# Mutating a minibinder against a phosphopantetheine attachment site

The target is a phosphopantetheine attachment site from Alteromonadales, possibly one domain of a larger protein: MNLEIQLKTILKNVLNQNTNHFTLQSPLLGEYAELDSMGIMSLLMQIESDLKIDINAINLTAETFETFGSLLQNIQFSLSHIDSAA

The starting design is a minibinder of 71 residues: SSDSKEEEIEEEIKAFRKEQAIAMKRLEKKIAKADDDGDDDARRRLRILAAAAFTIDFEIFERKIERIASS

Modelled complex:
Amino acid sequence: MNLEIQLKTILKNVLNQNTNHFTLQSPLLGEYAELDSMGIMSLLMQIESDLKIDINAINLTAETFETFGSLLQNIQFSLSHIDSAA
Amino acid sequence: SSDSKEEEIEEEIKAFRKEQAIAMKRLEKKIAKADDDGDDDARRRLRILAAAAFTIDFEIFERKIERIASS
Repeated sequence: MNLEIQLKTILKNVLNQNTNHFTLQSPLLGEYAELDSMGIMSLLMQIESDLKIDINAINLTAETFETFGSLLQNIQFSLSHIDSAA
Repeated sequence: SSDSKEEEIEEEIKAFRKEQAIAMKRLEKKIAKADDDGDDDARRRLRILAAAAFTIDFEIFERKIERIASS
């Protein structure tokens, strides 16, 4: 239910470090060696598995992954968009 | 002169190439397993995920280079 906490937990697992302090402005990509191509794949897999989101509904660009906030907002938008899709 | 910027860019290129080579080998293993299992859905998802992940990683790399060049 609390998407922000779930995403922080996923990121904690991928980054192998505490993410409780993350804010909407906390940078992600370019900040962690763990977020390379394989780390990004792992993150997407966990988002799909844990949050039950179709990865095709996420805007998969570098802008989406710039900060914790941009990722969280994209996931929230994708969930809202799925509900509205015809 | 701009020699330190060139050295920093060269180091970023080397790091990116190494990172990409490791990621490509791991992806190849995952795709080969999906092919061996005959799992068309797994192979399709891996291709979609990989395309997205490598594209994002390349865009991050480009942004790092641009930042160094413009600093």

The site is largely hydrophobic. The target's M38, I40, M41, L44 and M45 form a helical surface, extended by L29, I55, L60, A62 and F65, while D36, S37, E48 and E66 supply polar groups. The binder starts with its first helix against the target's D36, M38 and M41 and its second helix spanning most of the site.

Every structure and outcome here is computed, and none has been confirmed by experiment. Each trial mutates the best design so far, and only improvements carry forward.

1. If you try R63H and K64H in the binder, what would you anticipate for binding? A predicted decline. On the second helix, R63 forms a salt bridge with the target's E66, while K64 has no lasting contact. Histidine is shorter and mostly uncharged, so losing the bridge is a plausible cause, but the variant cannot be placed on the target reliably enough to check.

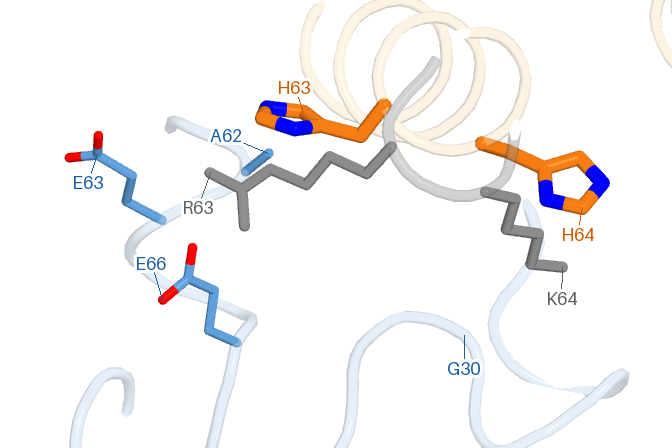
R63H and K64H beside the target's G30, A62, E63 and E66, with old side chains in gray, new ones in orange and target residues in blue. Each close-up shows one of several predicted models, with close polar atoms joined by dashes; some don't hold up in repeat predictions, and the text doesn't count them.

2. What verdict would you give R26Q with D57A? Favourable: predicted binding goes up, and both mutations are kept. On the first helix, Q26 rests against the target's M38 as the arginine did. On the second, A57 still touches the target's S37 but gives up the aspartate's hydrogen bonds to it and its contact with the target's D36. Removing a negative charge beside another may outweigh those bonds, though neither mutation is tested alone.

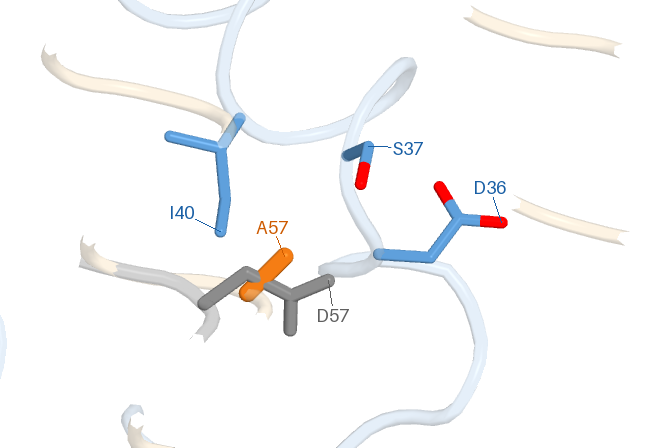
D57A with the target's D36, S37 and I40.

3. Would a variant with I56K and R63Y bind more weakly than the best design so far, or more strongly? Far more weakly, the prediction says. I56 sits among the target's I40, T61, A62 and F65, and R63 reaches the target's L29 and E66. No dependable complex emerges for the variant. Burying a charge in a hydrophobic patch is probably costly, but losing the salt bridge could matter too.

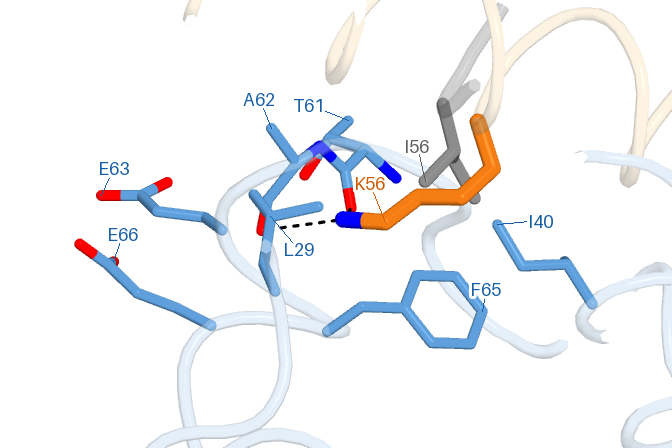
I56K among the target's L29, I40, T61, A62, F65 and E66.

4. Would A50E and E59L leave the binder holding the target any differently? Yes, much more weakly, as modelled. Both sit on the second helix, where A50 grazes the target's M41 and E59 leans on the target's A62. Glutamate may be a poor neighbour for methionine, but the new arrangement is too uncertain to assign blame.

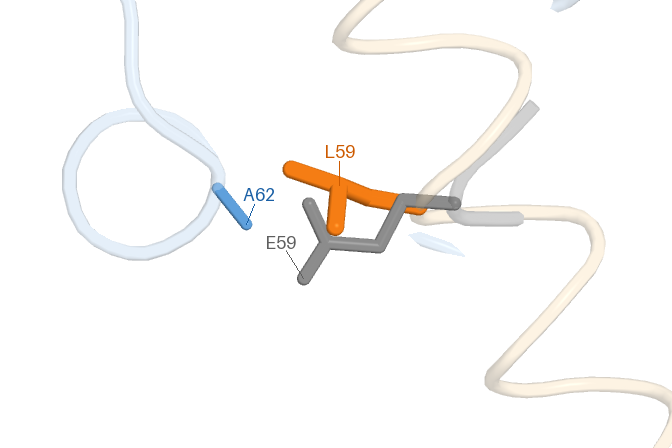
E59L next to the target's A62.

5. How would you characterise the impact of L27I and A53L on the bound state? It is predicted to be strongly destabilised. L27 on the first helix meets the target's M41, and A53 on the second fits against the target's I40 and M41. Both replacements remain hydrophobic, which suggests a problem of shape, perhaps a leucine too large for the alanine's space. There is no trustworthy structure to confirm this.

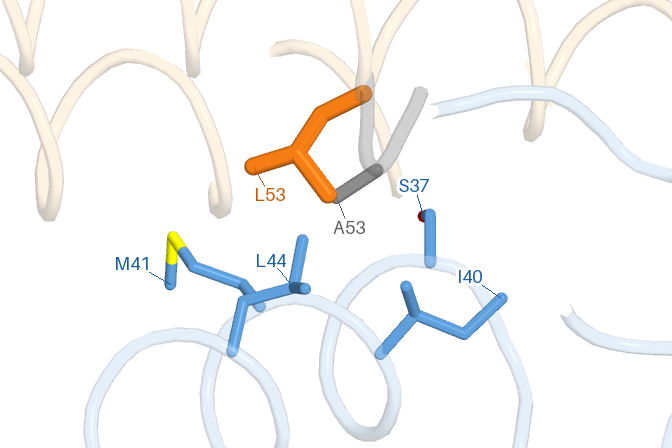
A53L facing the target's S37, I40, M41 and L44.

6. What would you anticipate from S2N? Essentially no change in predicted binding. The residue lies in a loop at the start of the binder, where neither side chain holds on to the target. Elsewhere, E19 gains a hydrogen bond to the backbone of the target's S37 and R63 leaves the target's L29, with no evident net effect.

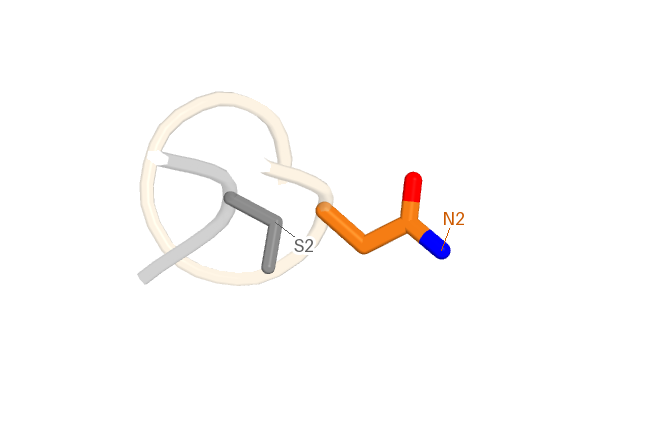
S2N, with no target residue close enough to draw.

7. What is your verdict on A23L with R63Y? Unfavourable: computed binding falls sharply. A23 on the first helix touches the target's M38, and R63 pairs with the target's E66, a salt bridge that tyrosine cannot make. The shared R63Y might link this result to trial 3, but each time it has a partner mutation and the new contacts are unresolved.

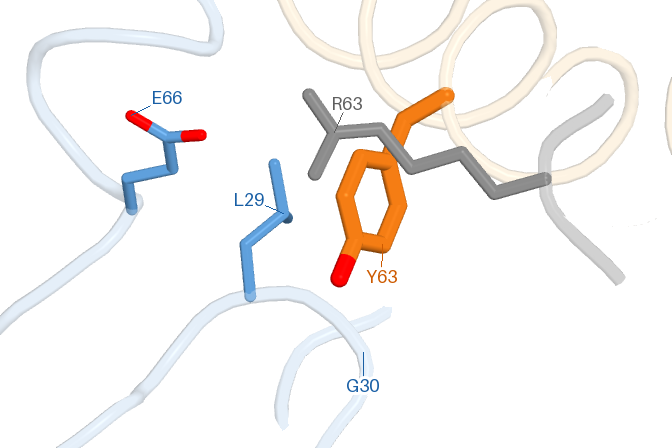
R63Y near the target's L29, G30 and E66.

8. Would the variant with E19P and I60G bind more weakly or more strongly? Probably neither, as it is predicted to roughly equal the best design so far. P19, on the first helix, touches the target's D36 without glutamate's like charge. G60, on the second, only brushes the target's L29 and G30, where isoleucine lay against L29. Proline and glycine usually weaken helices, but charge relief and a new hydrogen bond from the binder's R67 to the backbone of the target's G30 may compensate.

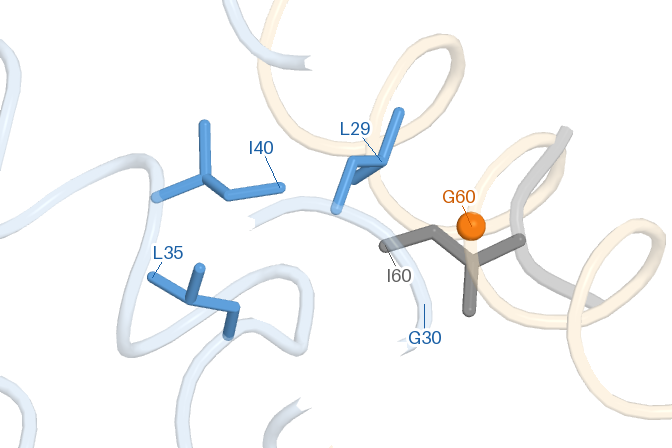
I60G with the target's L29, G30, L35 and I40.

9. Would D37I make the binder bind any differently? No, the modelled binding is essentially the same. This position on the first helix makes no stable contact with the target as either residue, which probably explains why trading a charge for a hydrophobic group matters so little.

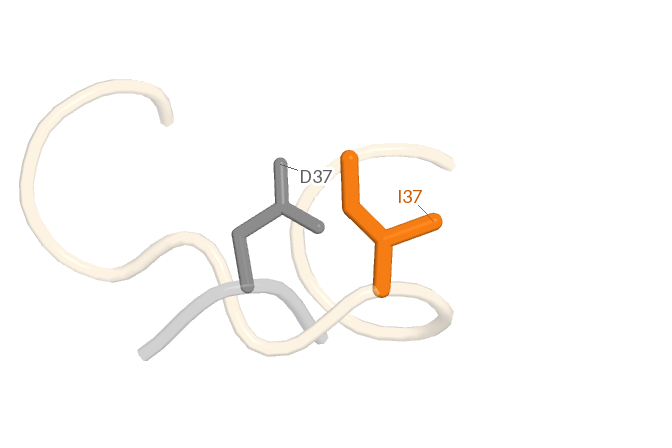
D37I, with no target residue near enough to show.

10. How do A23L and E59L affect the bound state? It is greatly destabilised in the prediction. The original residues touch the target's M38 and A62 respectively, and the variant finds no convincing position. Each mutation has already appeared in a losing pair, but the contacts do not reveal whether one or both are responsible.

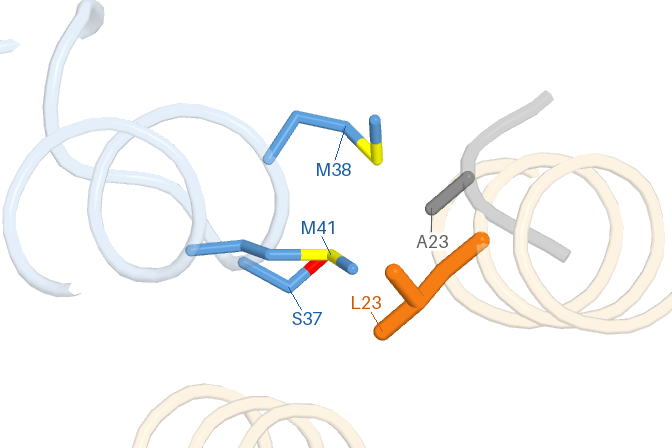
A23L beside the target's S37, M38 and M41.

11. If you try A23M with F54H, what outcome would you expect? A predicted improvement, and both mutations carry forward. Where alanine reached only the target's M38, M23 lies across S37, M38 and M41. On the second helix, H54 gives up phenylalanine's contact with the target's S37, and the binder's E19 now hydrogen bonds to that serine's side chain and backbone. Flexible methionine may follow this surface better than branched leucine, although the gain could also come from the changes around the serine.

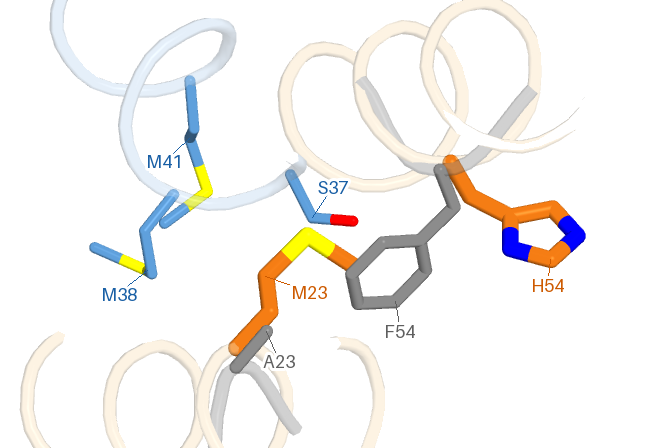
A23M and F54H with the target's S37, M38 and M41.

12. What verdict do L49H and A50Y deserve? Unfavourable, with a large drop in predicted binding. On the second helix, L49 nestles against the target's L44, M45 and I55, while A50 just reaches the target's M41. A polar ring in that patch or a bulky one beside it could spoil the fit, though the variant yields no reliable structure.

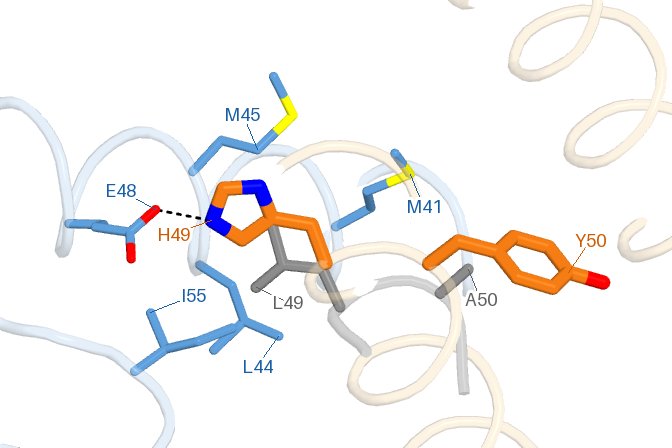
L49H and A50Y against the target's M41, L44, M45, E48 and I55.

13. Would M23S with L49H make binding weaker or stronger? Much weaker, by the computation. S23 keeps the target's M38 but loses methionine's reach to S37 and M41. H49 still meets the target's L44, M45 and I55 and adds a hydrogen bond to E48, while the binder's A52 parts from the target's L60. Both mutations replace hydrophobic side chains with polar ones, and the new bond apparently cannot make up for that.

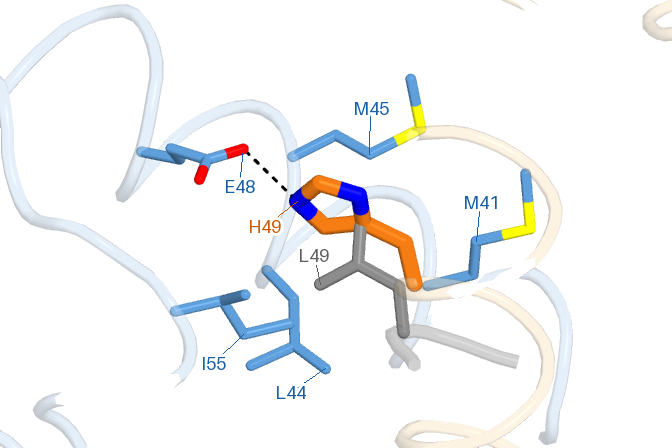
L49H among the target's M41, L44, M45, E48 and I55.

14. Would Q20S and L49H change how well the binder binds? Yes, it is expected to bind far more weakly. Q20 on the first helix hydrogen bonds to the target's S37, and the shorter serine loses touch. H49 stays in the hydrophobic patch and bonds to the target's E48, but the binder's R45 loses its salt bridge to that glutamate. Either mutation could contribute.

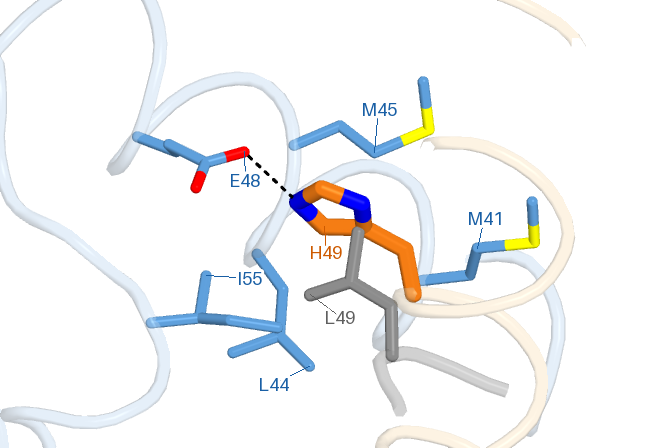
L49H with the target's M41, L44, M45, E48 and I55.

15. How would you describe the impact of K30Y on the bound state? It is predicted to be stabilised, and the mutation is kept. Both side chains extend from the first helix to the target's M41 and M45, so the partners are unchanged. The likely difference is contact quality, since an aromatic ring offers methionines a broad surface without lysine's charge.

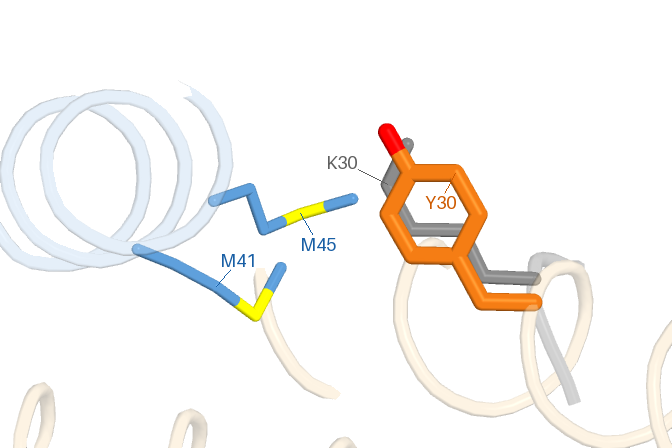
K30Y against the target's M41 and M45.

16. What would you anticipate from L49H alone? A steep decline in predicted binding. Histidine keeps the target's M45 and I55 and hydrogen bonds to E48, but loses leucine's contact with L44. This mutation is damaging by itself and could account for much of the loss in trials 12 to 14. Because the target's L44 stays in contact in trials 13 and 14, polarity in a hydrophobic patch is the more consistent explanation.

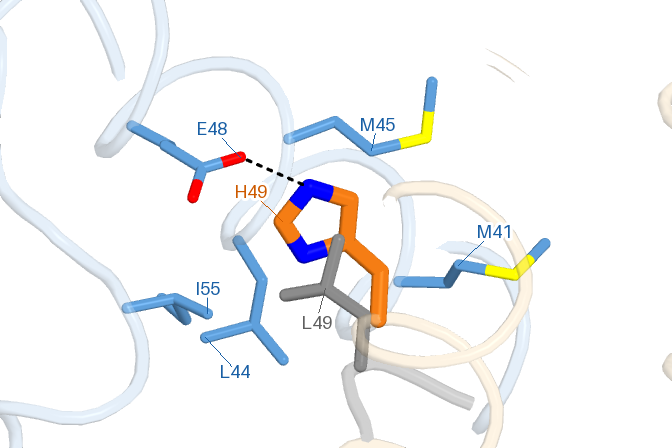
L49H facing the target's M41, L44, M45, E48 and I55.

17. What verdict would you give E19M with I60V? Unfavourable: modelled binding goes down a long way. M19 removes the like charge near the target's D36 and touches D36, S37 and M38, but forfeits the hydrogen bonds to S37. V60 retains the target's L29 and loses G30. Trial 8 changed both positions without harm, but its parent design lacked those hydrogen bonds, so they may have become important since. The valine's share remains unknown.

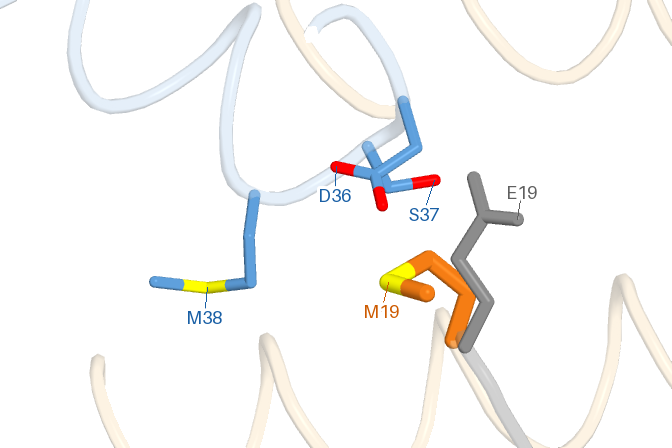
E19M beside the target's D36, S37 and M38.

18. Would M23S and L49H, now alongside Y30, bind more weakly than the best design so far, or more strongly? Far more weakly, according to the prediction. M23 covers the target's S37, M38 and M41, and L49 covers its L44, M45 and I55. The replacements cannot be positioned with confidence, but the tyrosine evidently does not offset making both positions polar.

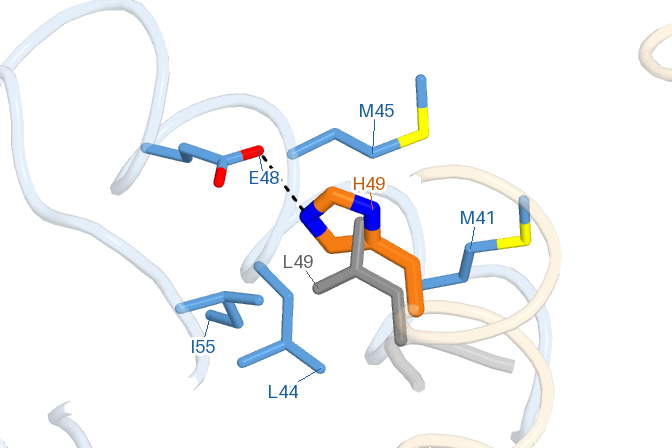
L49H near the target's M41, L44, M45, E48 and I55.

The best design overall comes from trial 15 and carries A23M, R26Q, K30Y, F54H and D57A. Its interface is modelled with confidence, and it is predicted to bind far better than the starting design.

Its sequence is: SSDSKEEEIEEEIKAFRKEQAIMMKQLEKYIAKADDDGDDDARRRLRILAAAAHTIAFEIFERKIERIASS

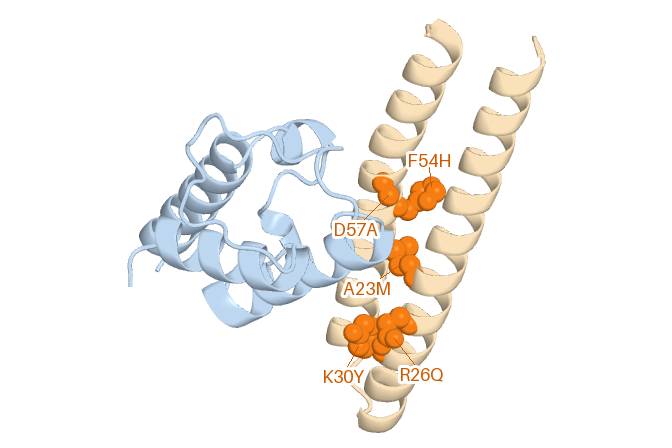
The whole final complex, with the target in pale blue, the binder in pale orange and side chains that differ from the start as orange spheres.

So what does this target want? On the binder's first helix, the predictions favour broad, uncharged side chains over the target's M38, M41 and M45. Y30 is the one gain shown in isolation, while M23 and Q26 each arrive with a partner. On the second helix, they favour a hydrophobic residue at position 49, where leucine meets the target's L44, M45 and I55. Paired mutations also suggest keeping I56 hydrophobic and A50 and A53 small.

Around this core, the favoured design offers E19 and Q20 as hydrogen bond partners for the target's S37, places a small neutral A57 beside that serine, and pairs R45 and R63 with the target's E48 and E66. The clearest thing to avoid is histidine at binder position 49, even when it gains a hydrogen bond. More tentatively, the predictions argue against a charge at binder position 56, an acid at 57 and giving up the arginine at 63.